Shaping a helical minibinder against N-acetylserotonin O-methyltransferase-like protein

This site on N-acetylserotonin O-methyltransferase-like protein mixes leucine-rich surfaces with acidic side chains and loops of polar backbone. A binder has to cover the greasy parts while compensating the polar groups for the water it displaces. No experiment stands behind the structures or outcomes described here; both are predictions.

The target sequence: MRASHGLSKLTAQHVATAFDLSPFTSACHLGGCTGALAHKLVQEYPRLQVTVFDLPEVIKLAGDFQTDAEPSERVHFVPGDLSSDSLPPADLYIFCSLLHDWPDDRLHGVLSRISGSCKPGAGLLLAELAPTEEEEASGAARRPPGLRPRGVGRRPRSPGQYRRLLQRLGFQDVQAARAGGLLHVVLGTRAPP

The starting binder, 63 residues that meet the target through two helices: GPRPRFRRRFRALARLYERLAKEAEGPKSERDRREALLALLQLRSAMIRLIRRRRRERRRRRQ

Predicted starting complex, target first:
């Protein structure tokens, strides 16, 4: 759908360049929809192959989609259900703007599965909505007024929350940065056993 | 059956998503851009929940 491009345009450039991803040769963007981020990634990293993994229904709708990105032989679409299916193999797994409203048990379970599938040195990159400075300064888990008064996600998780989770799940060298004004990006690498 | 209701609800959400995404491409302050992103994320989540509900219903009928 053309609408999916709007979200990707807001975030893709900042996510693709937040960290140096040139050590990786195969990435899997979980929930990658139209592949807008995947196309930015292969533009930025000439040796990178990127698989977009999303529900069959989403990929089918995205197939009707016109994109600003030119087609690439290094972007592949694989249909599947993240909650139940085996993941495509990759040395970098990417979430972008997907985890925001997941309950903790789903988040922890899925990231644990990814950790268990990673070889040592494989990366996990999370690009998610950043808390505002006001939300971080408050420290407490309070809902932002007016934007999401009700819903599953009460407030965005902080970079520190994601860092601690990745460390608990066996990732090391966890880096975090703001990507533009909207997202924070967290990158960890799977530690040796 | 539940198929016509699913398709209507999904199409309605998809049309709204397309409209909001097109509006998000215009000039915006950083605050307005953040609000647009949050709205799009919420709609994407609603569409995914609708797809997952449909998939669960289809599995039950085959059993």
């Amino acid at each position: 759908m053309r609408a999916s491009h709007g979200l990707s345009k807001l975030t893709a450039q900042h996510v693709a360049t937040a960290f140096d991803l040139s050590p990786f040769t195969s990435a899997c963007h979980l929930g990658g929809c139209t592949g807008a981020l995947a196309h930015k990634l292969v533009q930025e990293y000439p040796r990178l192959q990127v698989t977009v993994f999303d529900l069959p229904e989403v990929i089918k709708l995205a197939g009707d989609f016109q994109t600003d990105a030119e087609p690439s032989e290094r972007v592949h679409f694989v249909p599947g259900d993240l909650s139940s299916d085996s993941l495509p193999p990759a040395d970098l797994y990417i979430f972008c703007s997907l985890l925001h409203d997941w309950p903790d048990d789903r988040l922890h379970g899925v990231l644990s599965r990814i950790s268990g599938s990673c070889k040592p040195g494989a990366g996990l990159l999370l690009a998610e909505l950043a808390p505002t400075e006001e939300e971080e300064a408050s420290g407490a888990a309070r809902r932002p007024p007016g934007l999401r008064p009700r819903g599953v996600g009460r407030r965005p998780r902080s970079p520190g929350q994601y860092r601690r989770l990745l460390q608990r799940l066996g990732f090391q060298d966890v880096q975090a940065a703001r990507a533009g004004g909207l997202l924070h990006v967290v990158l960890g690498t799977r530690a040796p056993p | 059956g539940p198929r016509p209701r699913f398709r209507r609800r999904f199409r309605a959400l998809a049309r709204l998503y397309e409209r909001l995404a097109k509006e998000a491409e215009g000039p915006k302050s950083e605050r307005d851009r953040r609000e647009a992103l949050l709205a799009l994320l919420q709609l994407r989540s609603a569409m995914i929940r609708l797809i997952r509900r449909r998939r669960r219903e289809r599995r039950r009928r085959r059993q």

Each step edits the running best, which at first is the starting binder.

Step 1 is A21D/R44Y. Binder Ala21, in helix 1, rests on target Ala3, while Arg44, in helix 2, hydrogen-bonds to the backbone of target Gly31. Once these edits are in the sequence, predicted affinity is much higher, and both are carried forward. The pose shifts. Asp21 hydrogen-bonds to the backbone of target Leu7 and Ser8 and to the Ser8 side chain; Tyr44 lies against target Cys33 and Leu98 and hydrogen-bonds to Asp54. Each helix plausibly gains an anchor, though their contributions cannot be separated.

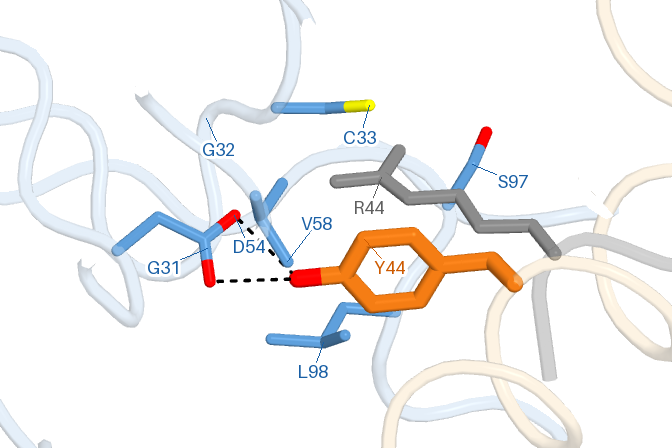
R44Y, with the old side chain gray, the new one orange and target residues, including Cys33, Asp54 and Leu98, blue. In every panel, a dashed line is a polar contact in that particular model; the text counts only contacts that most of the models share.

Step 2 is E25H/L37S. Binder Glu25, in helix 1, hydrogen-bonds to target Ser4 and the His5 and Gly6 backbone; Leu37, in helix 2, touches target Leu182. In silico, affinity declines sharply relative to the running best. No reliable pose emerges. Disturbed hydrogen bonding, lost hydrophobic cover or both could be responsible.

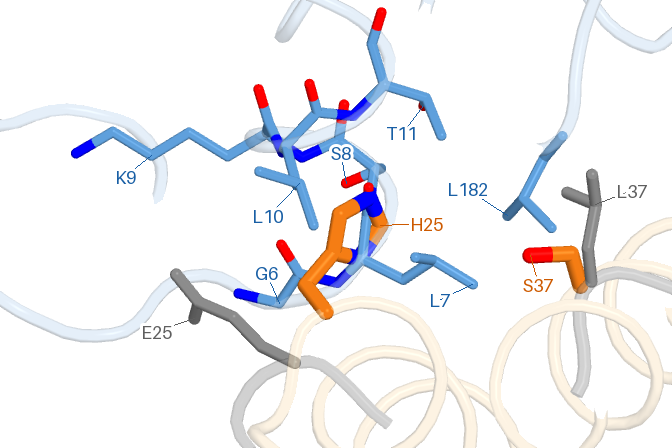
E25H/L37S laid onto the earlier pose, near target Gly6, Leu7 and Leu182.

Step 3 is E30D/R34I, both in helix 2. Binder Glu30 touches target Gly181. Arg34 lies along target Leu129 and Thr132, hydrogen-bonds to the Ala130 backbone and pairs with Glu135. This variant is predicted to bind far less well than the running best, and its placement is uncertain. Isoleucine cannot supply arginine's polar bonds, a likely cost, although shortening Glu30 may also matter.

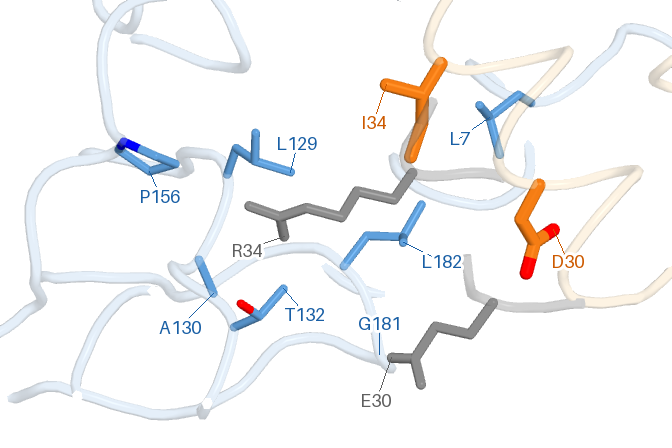
E30D/R34I laid onto the earlier pose, near target Leu129, Ala130, Thr132 and Gly181.

Step 4 is L38Y/S45K. In binder helix 2, Leu38 touches target His100 and Leu129, and Ser45 hydrogen-bonds to target Asp101. With these edits in place, the modelled binder roughly matches the running best, and neither is kept. Tyr38 meets target Leu98 and Leu129, while Lys45 finds no steady partner. Added packing by binder Arg34 and Leu37 may offset the lost hydrogen bond.

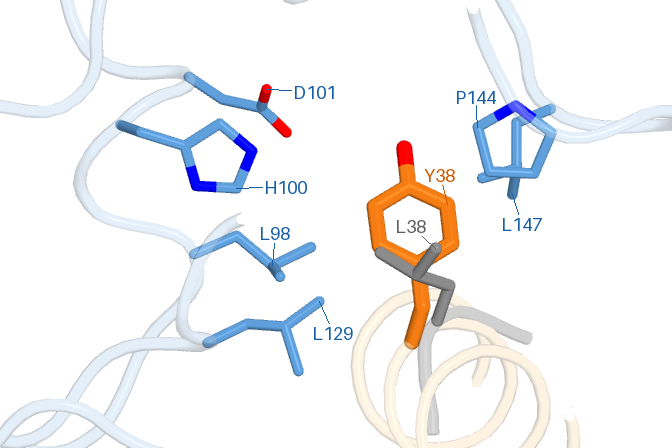
L38Y among target Leu98, His100 and Leu129.

Step 5 is K22T/S45K. Binder Lys22, in helix 1, only grazes target Gly6; Ser45 bonds to target Asp101. With this pair in the sequence, expected affinity is much lower. In a shifted pose, Thr22 has no lasting contact, while Lys45 gains a salt bridge to target Asp101 and a hydrogen bond to the Leu98 backbone. These contacts do not explain the loss. Since S45K is tolerated in step 4, suspicion falls on K22T or the combination.

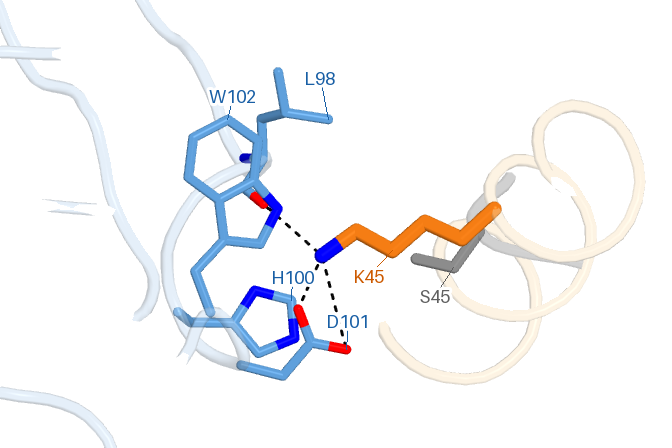
S45K beside target Leu98 and Asp101.

Step 6 is F10Y/A14Y. In binder helix 1, Phe10 touches target Glu57 and Leu61, and Ala14 touches target Leu61 and Phe65. Computed affinity declines relative to the running best. Tyr10 now meets target Leu61 and Phe65, Tyr14 meets only Phe65, and binder Glu18 loses contact with that ring. The added bulk may crowd this stretch of the interface.

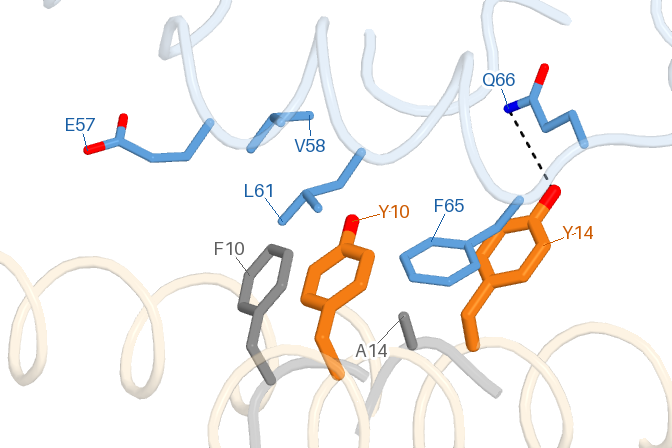
F10Y/A14Y with target Glu57, Leu61 and Phe65.

Step 7 is L38M/Y44F. Binder Leu38 touches target His100 and Leu129; Tyr44 sits against target Cys33 and Leu98 and bonds to Asp54. The binder carrying this pair is predicted to fall far short of the running best, with no dependable pose. Phenylalanine lacks the hydroxyl that can donate a hydrogen bond to an aspartate, a plausible cause, though the methionine may contribute.

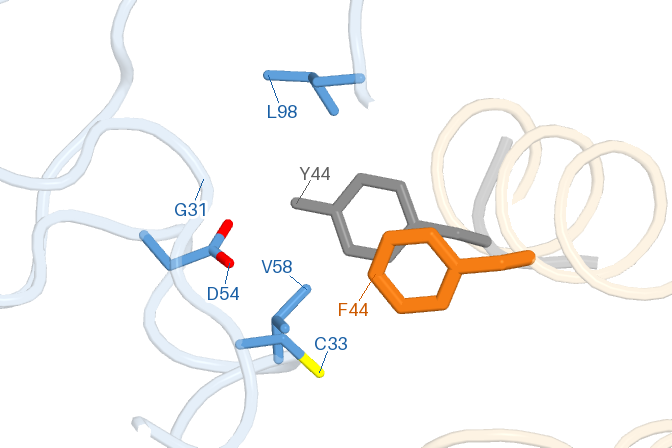
Y44F with target Cys33, Asp54 and Leu98.

Step 8 is R34Y/R52S. Binder Arg34 bonds to target Ala130 and Glu135, while Arg52, farther along helix 2, forms a salt bridge with target Asp81. With both replaced, the modelled binder greatly underperforms the running best and cannot be placed with confidence. Removing two positive charges that face target acids probably loosens helix 2 at widely separated points.

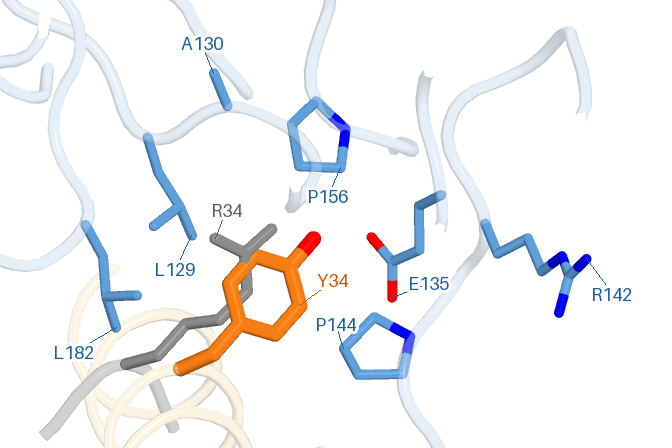
R34Y near target Leu129, Ala130 and Glu135.

Step 9 is F10D/E30N. Binder Phe10 rests on target Glu57 and Leu61, and Glu30 on target Gly181. Once these edits are made, predicted affinity is far lower, and the binding geometry is unresolved. Aspartate would remove an aromatic surface and bring negative charge toward target Glu57, both probably unfavorable. The share due to E30N is unknown.

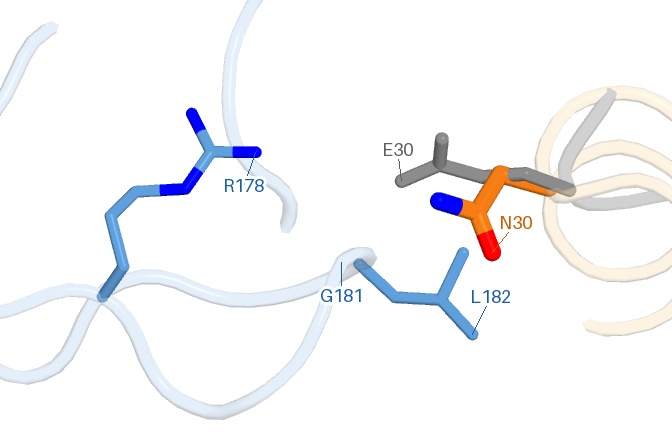
E30N near target Arg178, Gly181 and Leu182.

Step 10 is R34L/I51H. Binder Arg34 engages target Leu129, Ala130, Thr132 and Glu135; Ile51, in helix 2, touches target Leu55 and Glu57. In silico, affinity drops steeply from the running best, leaving no trustworthy pose. Isoleucine, tyrosine and leucine at binder position 34 all accompany large losses, suggesting that packing cannot replace arginine's charge and hydrogen bonding, although each comes with another edit.

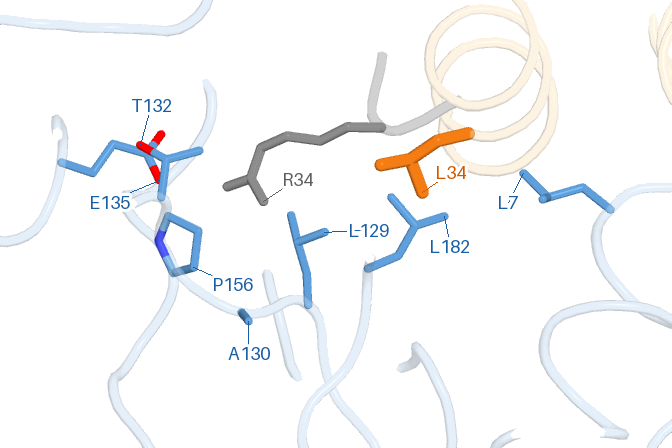
R34L laid onto the earlier pose, near target Leu129, Thr132 and Glu135.

Step 11 is E18M/Y44F. Binder Glu18 touches target Phe65, and Tyr44 engages target Cys33, Asp54 and Leu98. This variant is expected to bind much more weakly than the running best. The pose moves, Met18 meets target Leu10, and Phe44 retains only target Cys33. A second loss involving Y44F strengthens the case for the hydroxyl without isolating it.

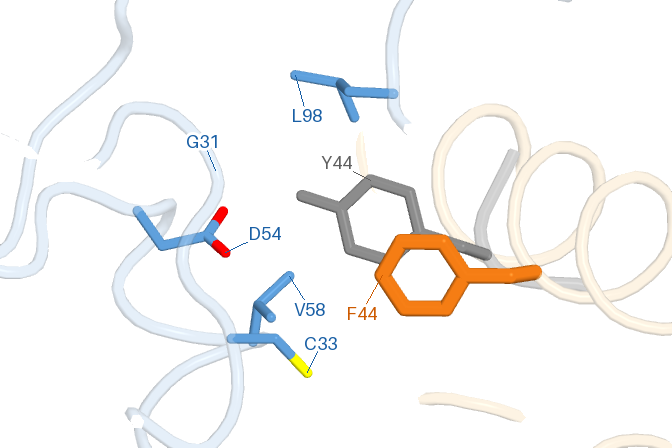
Y44F near target Gly31, Cys33 and Asp54.

Step 12 is E25G/R52Y. Binder Glu25 hydrogen-bonds to target Ser4, His5 and Gly6, and Arg52 pairs with target Asp81. With these edits in place, modelled binding falls far below the running best. The binder shifts, and Gly25 holds no steady contact. Tyr52 touches target Leu55 and hydrogen-bonds to Asp81, apparently too little to replace a salt bridge and the glutamate's bonds.

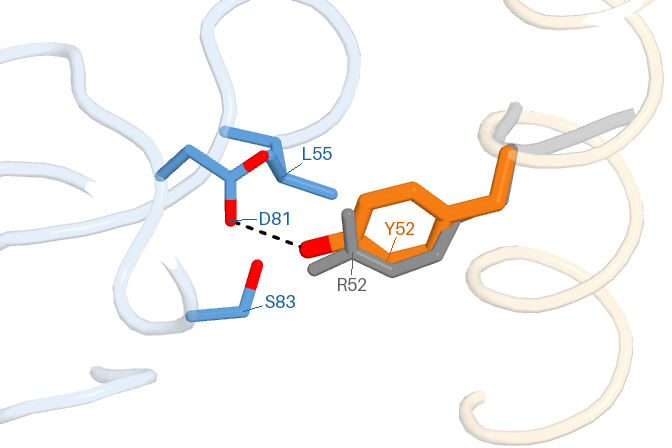
R52Y with target Leu55, Asp81 and Ser83.

Step 13 is A14G/L41T. Binder Ala14 touches target Leu61 and Phe65; Leu41, in helix 2, touches target Ser97 and His100. Once this pair is in the sequence, predicted affinity is higher, and the variant becomes the running best. Gly14 only brushes target Leu61 and Phe65, while Thr41 hydrogen-bonds to the backbone of target Ser97. Binder Phe10, Leu37 and Tyr44 add packing against target Val58, Leu183 and Asp54, respectively. Smaller side chains may let the helices settle, and threonine may suit the polar loop, but neither edit can claim the gain alone.

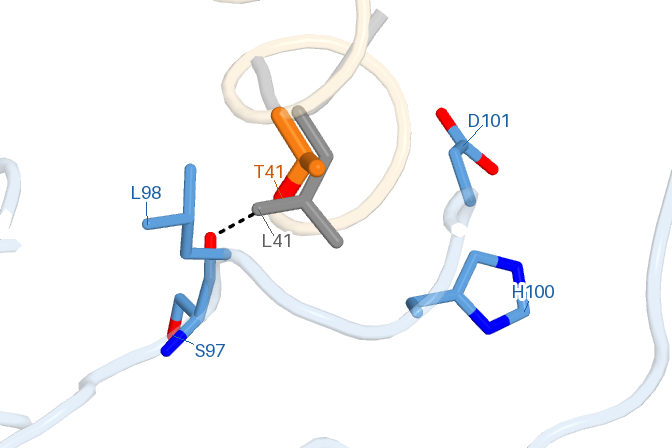
L41T beside target Ser97, Leu98 and His100.

Step 14 is E18I/L37Y. Binder Glu18 touches target Phe65, and Leu37 touches target Leu182 and Leu183. Computed affinity is about level with the running best, which stays unchanged. Ile18 keeps the same partner. Tyr37 additionally reaches target Leu7, Thr11 and Leu129 and hydrogen-bonds to Ser97, but binder Thr41 loses its bond to that serine. The gains and losses may cancel.

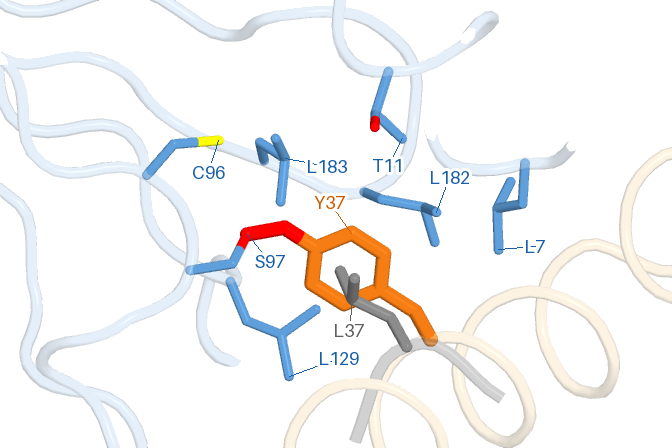
L37Y among target Leu7, Ser97, Leu129, Leu182 and Leu183.

Step 15 is A24G/E25G. In binder helix 1, Ala24 touches target Leu7, while Glu25 touches target His5 and bonds to the Gly6 backbone. The binder carrying these edits is predicted to trail the running best by a wide margin. Neither glycine keeps a stable contact, and the pose changes. Besides removing side chains, adjacent glycines probably destabilize the helix.

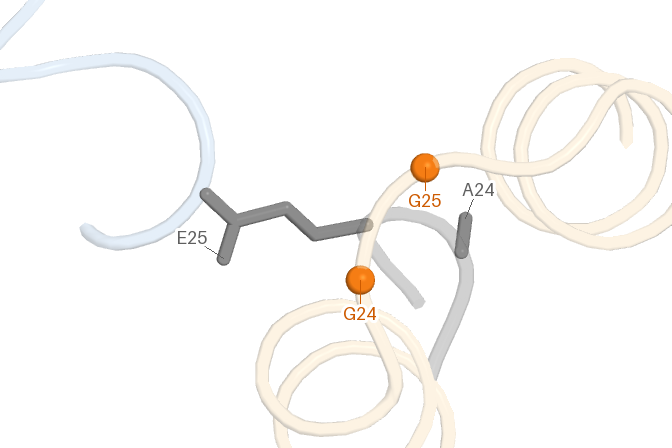
A24G/E25G, with the old binder laid onto the new pose and no target residue near enough to draw.

The overall best comes from step 13, carries A14G/A21D/L41T/R44Y, and is predicted to bind far better than the start, with a confidently modelled interface.

Its sequence: GPRPRFRRRFRALGRLYERLDKEAEGPKSERDRREALLALTQLYSAMIRLIRRRRRERRRRRQ

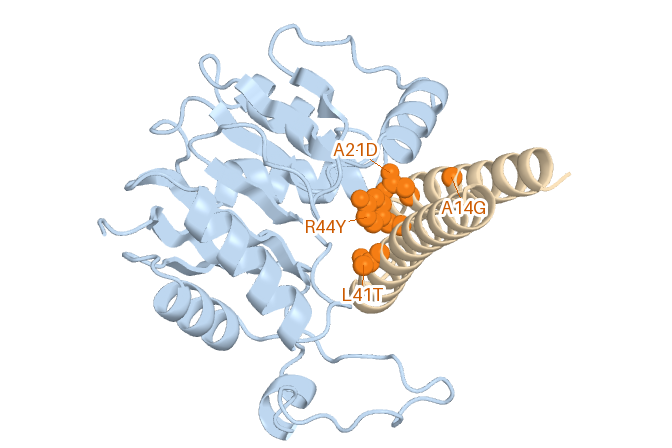
The final complex, target pale blue and binder pale orange, with side chains that differ from the start as orange spheres.

On binder helix 1, the predictions favor hydrogen-bonding acids, Asp21 and Glu25, against the target's His5 to Ser8 segment. They also favor Phe10 against target Val58 and Leu61, with a small residue at binder position 14.

On helix 2, they favor Tyr44, with its hydroxyl, at target Asp54, a small polar Thr41 at target Ser97, and arginines at 34 and 52 facing target Glu135 and Asp81. Binder positions 37 and 38 suit sizeable side chains that cover target leucines, although tyrosine shows no evident advantage over leucine.

Because every edit comes paired, these preferences remain inferences. The predictions argue against neutralizing those arginines, removing the Tyr44 hydroxyl, putting glycines at binder positions 24 and 25, or trading Phe10 or Leu37 for small polar residues.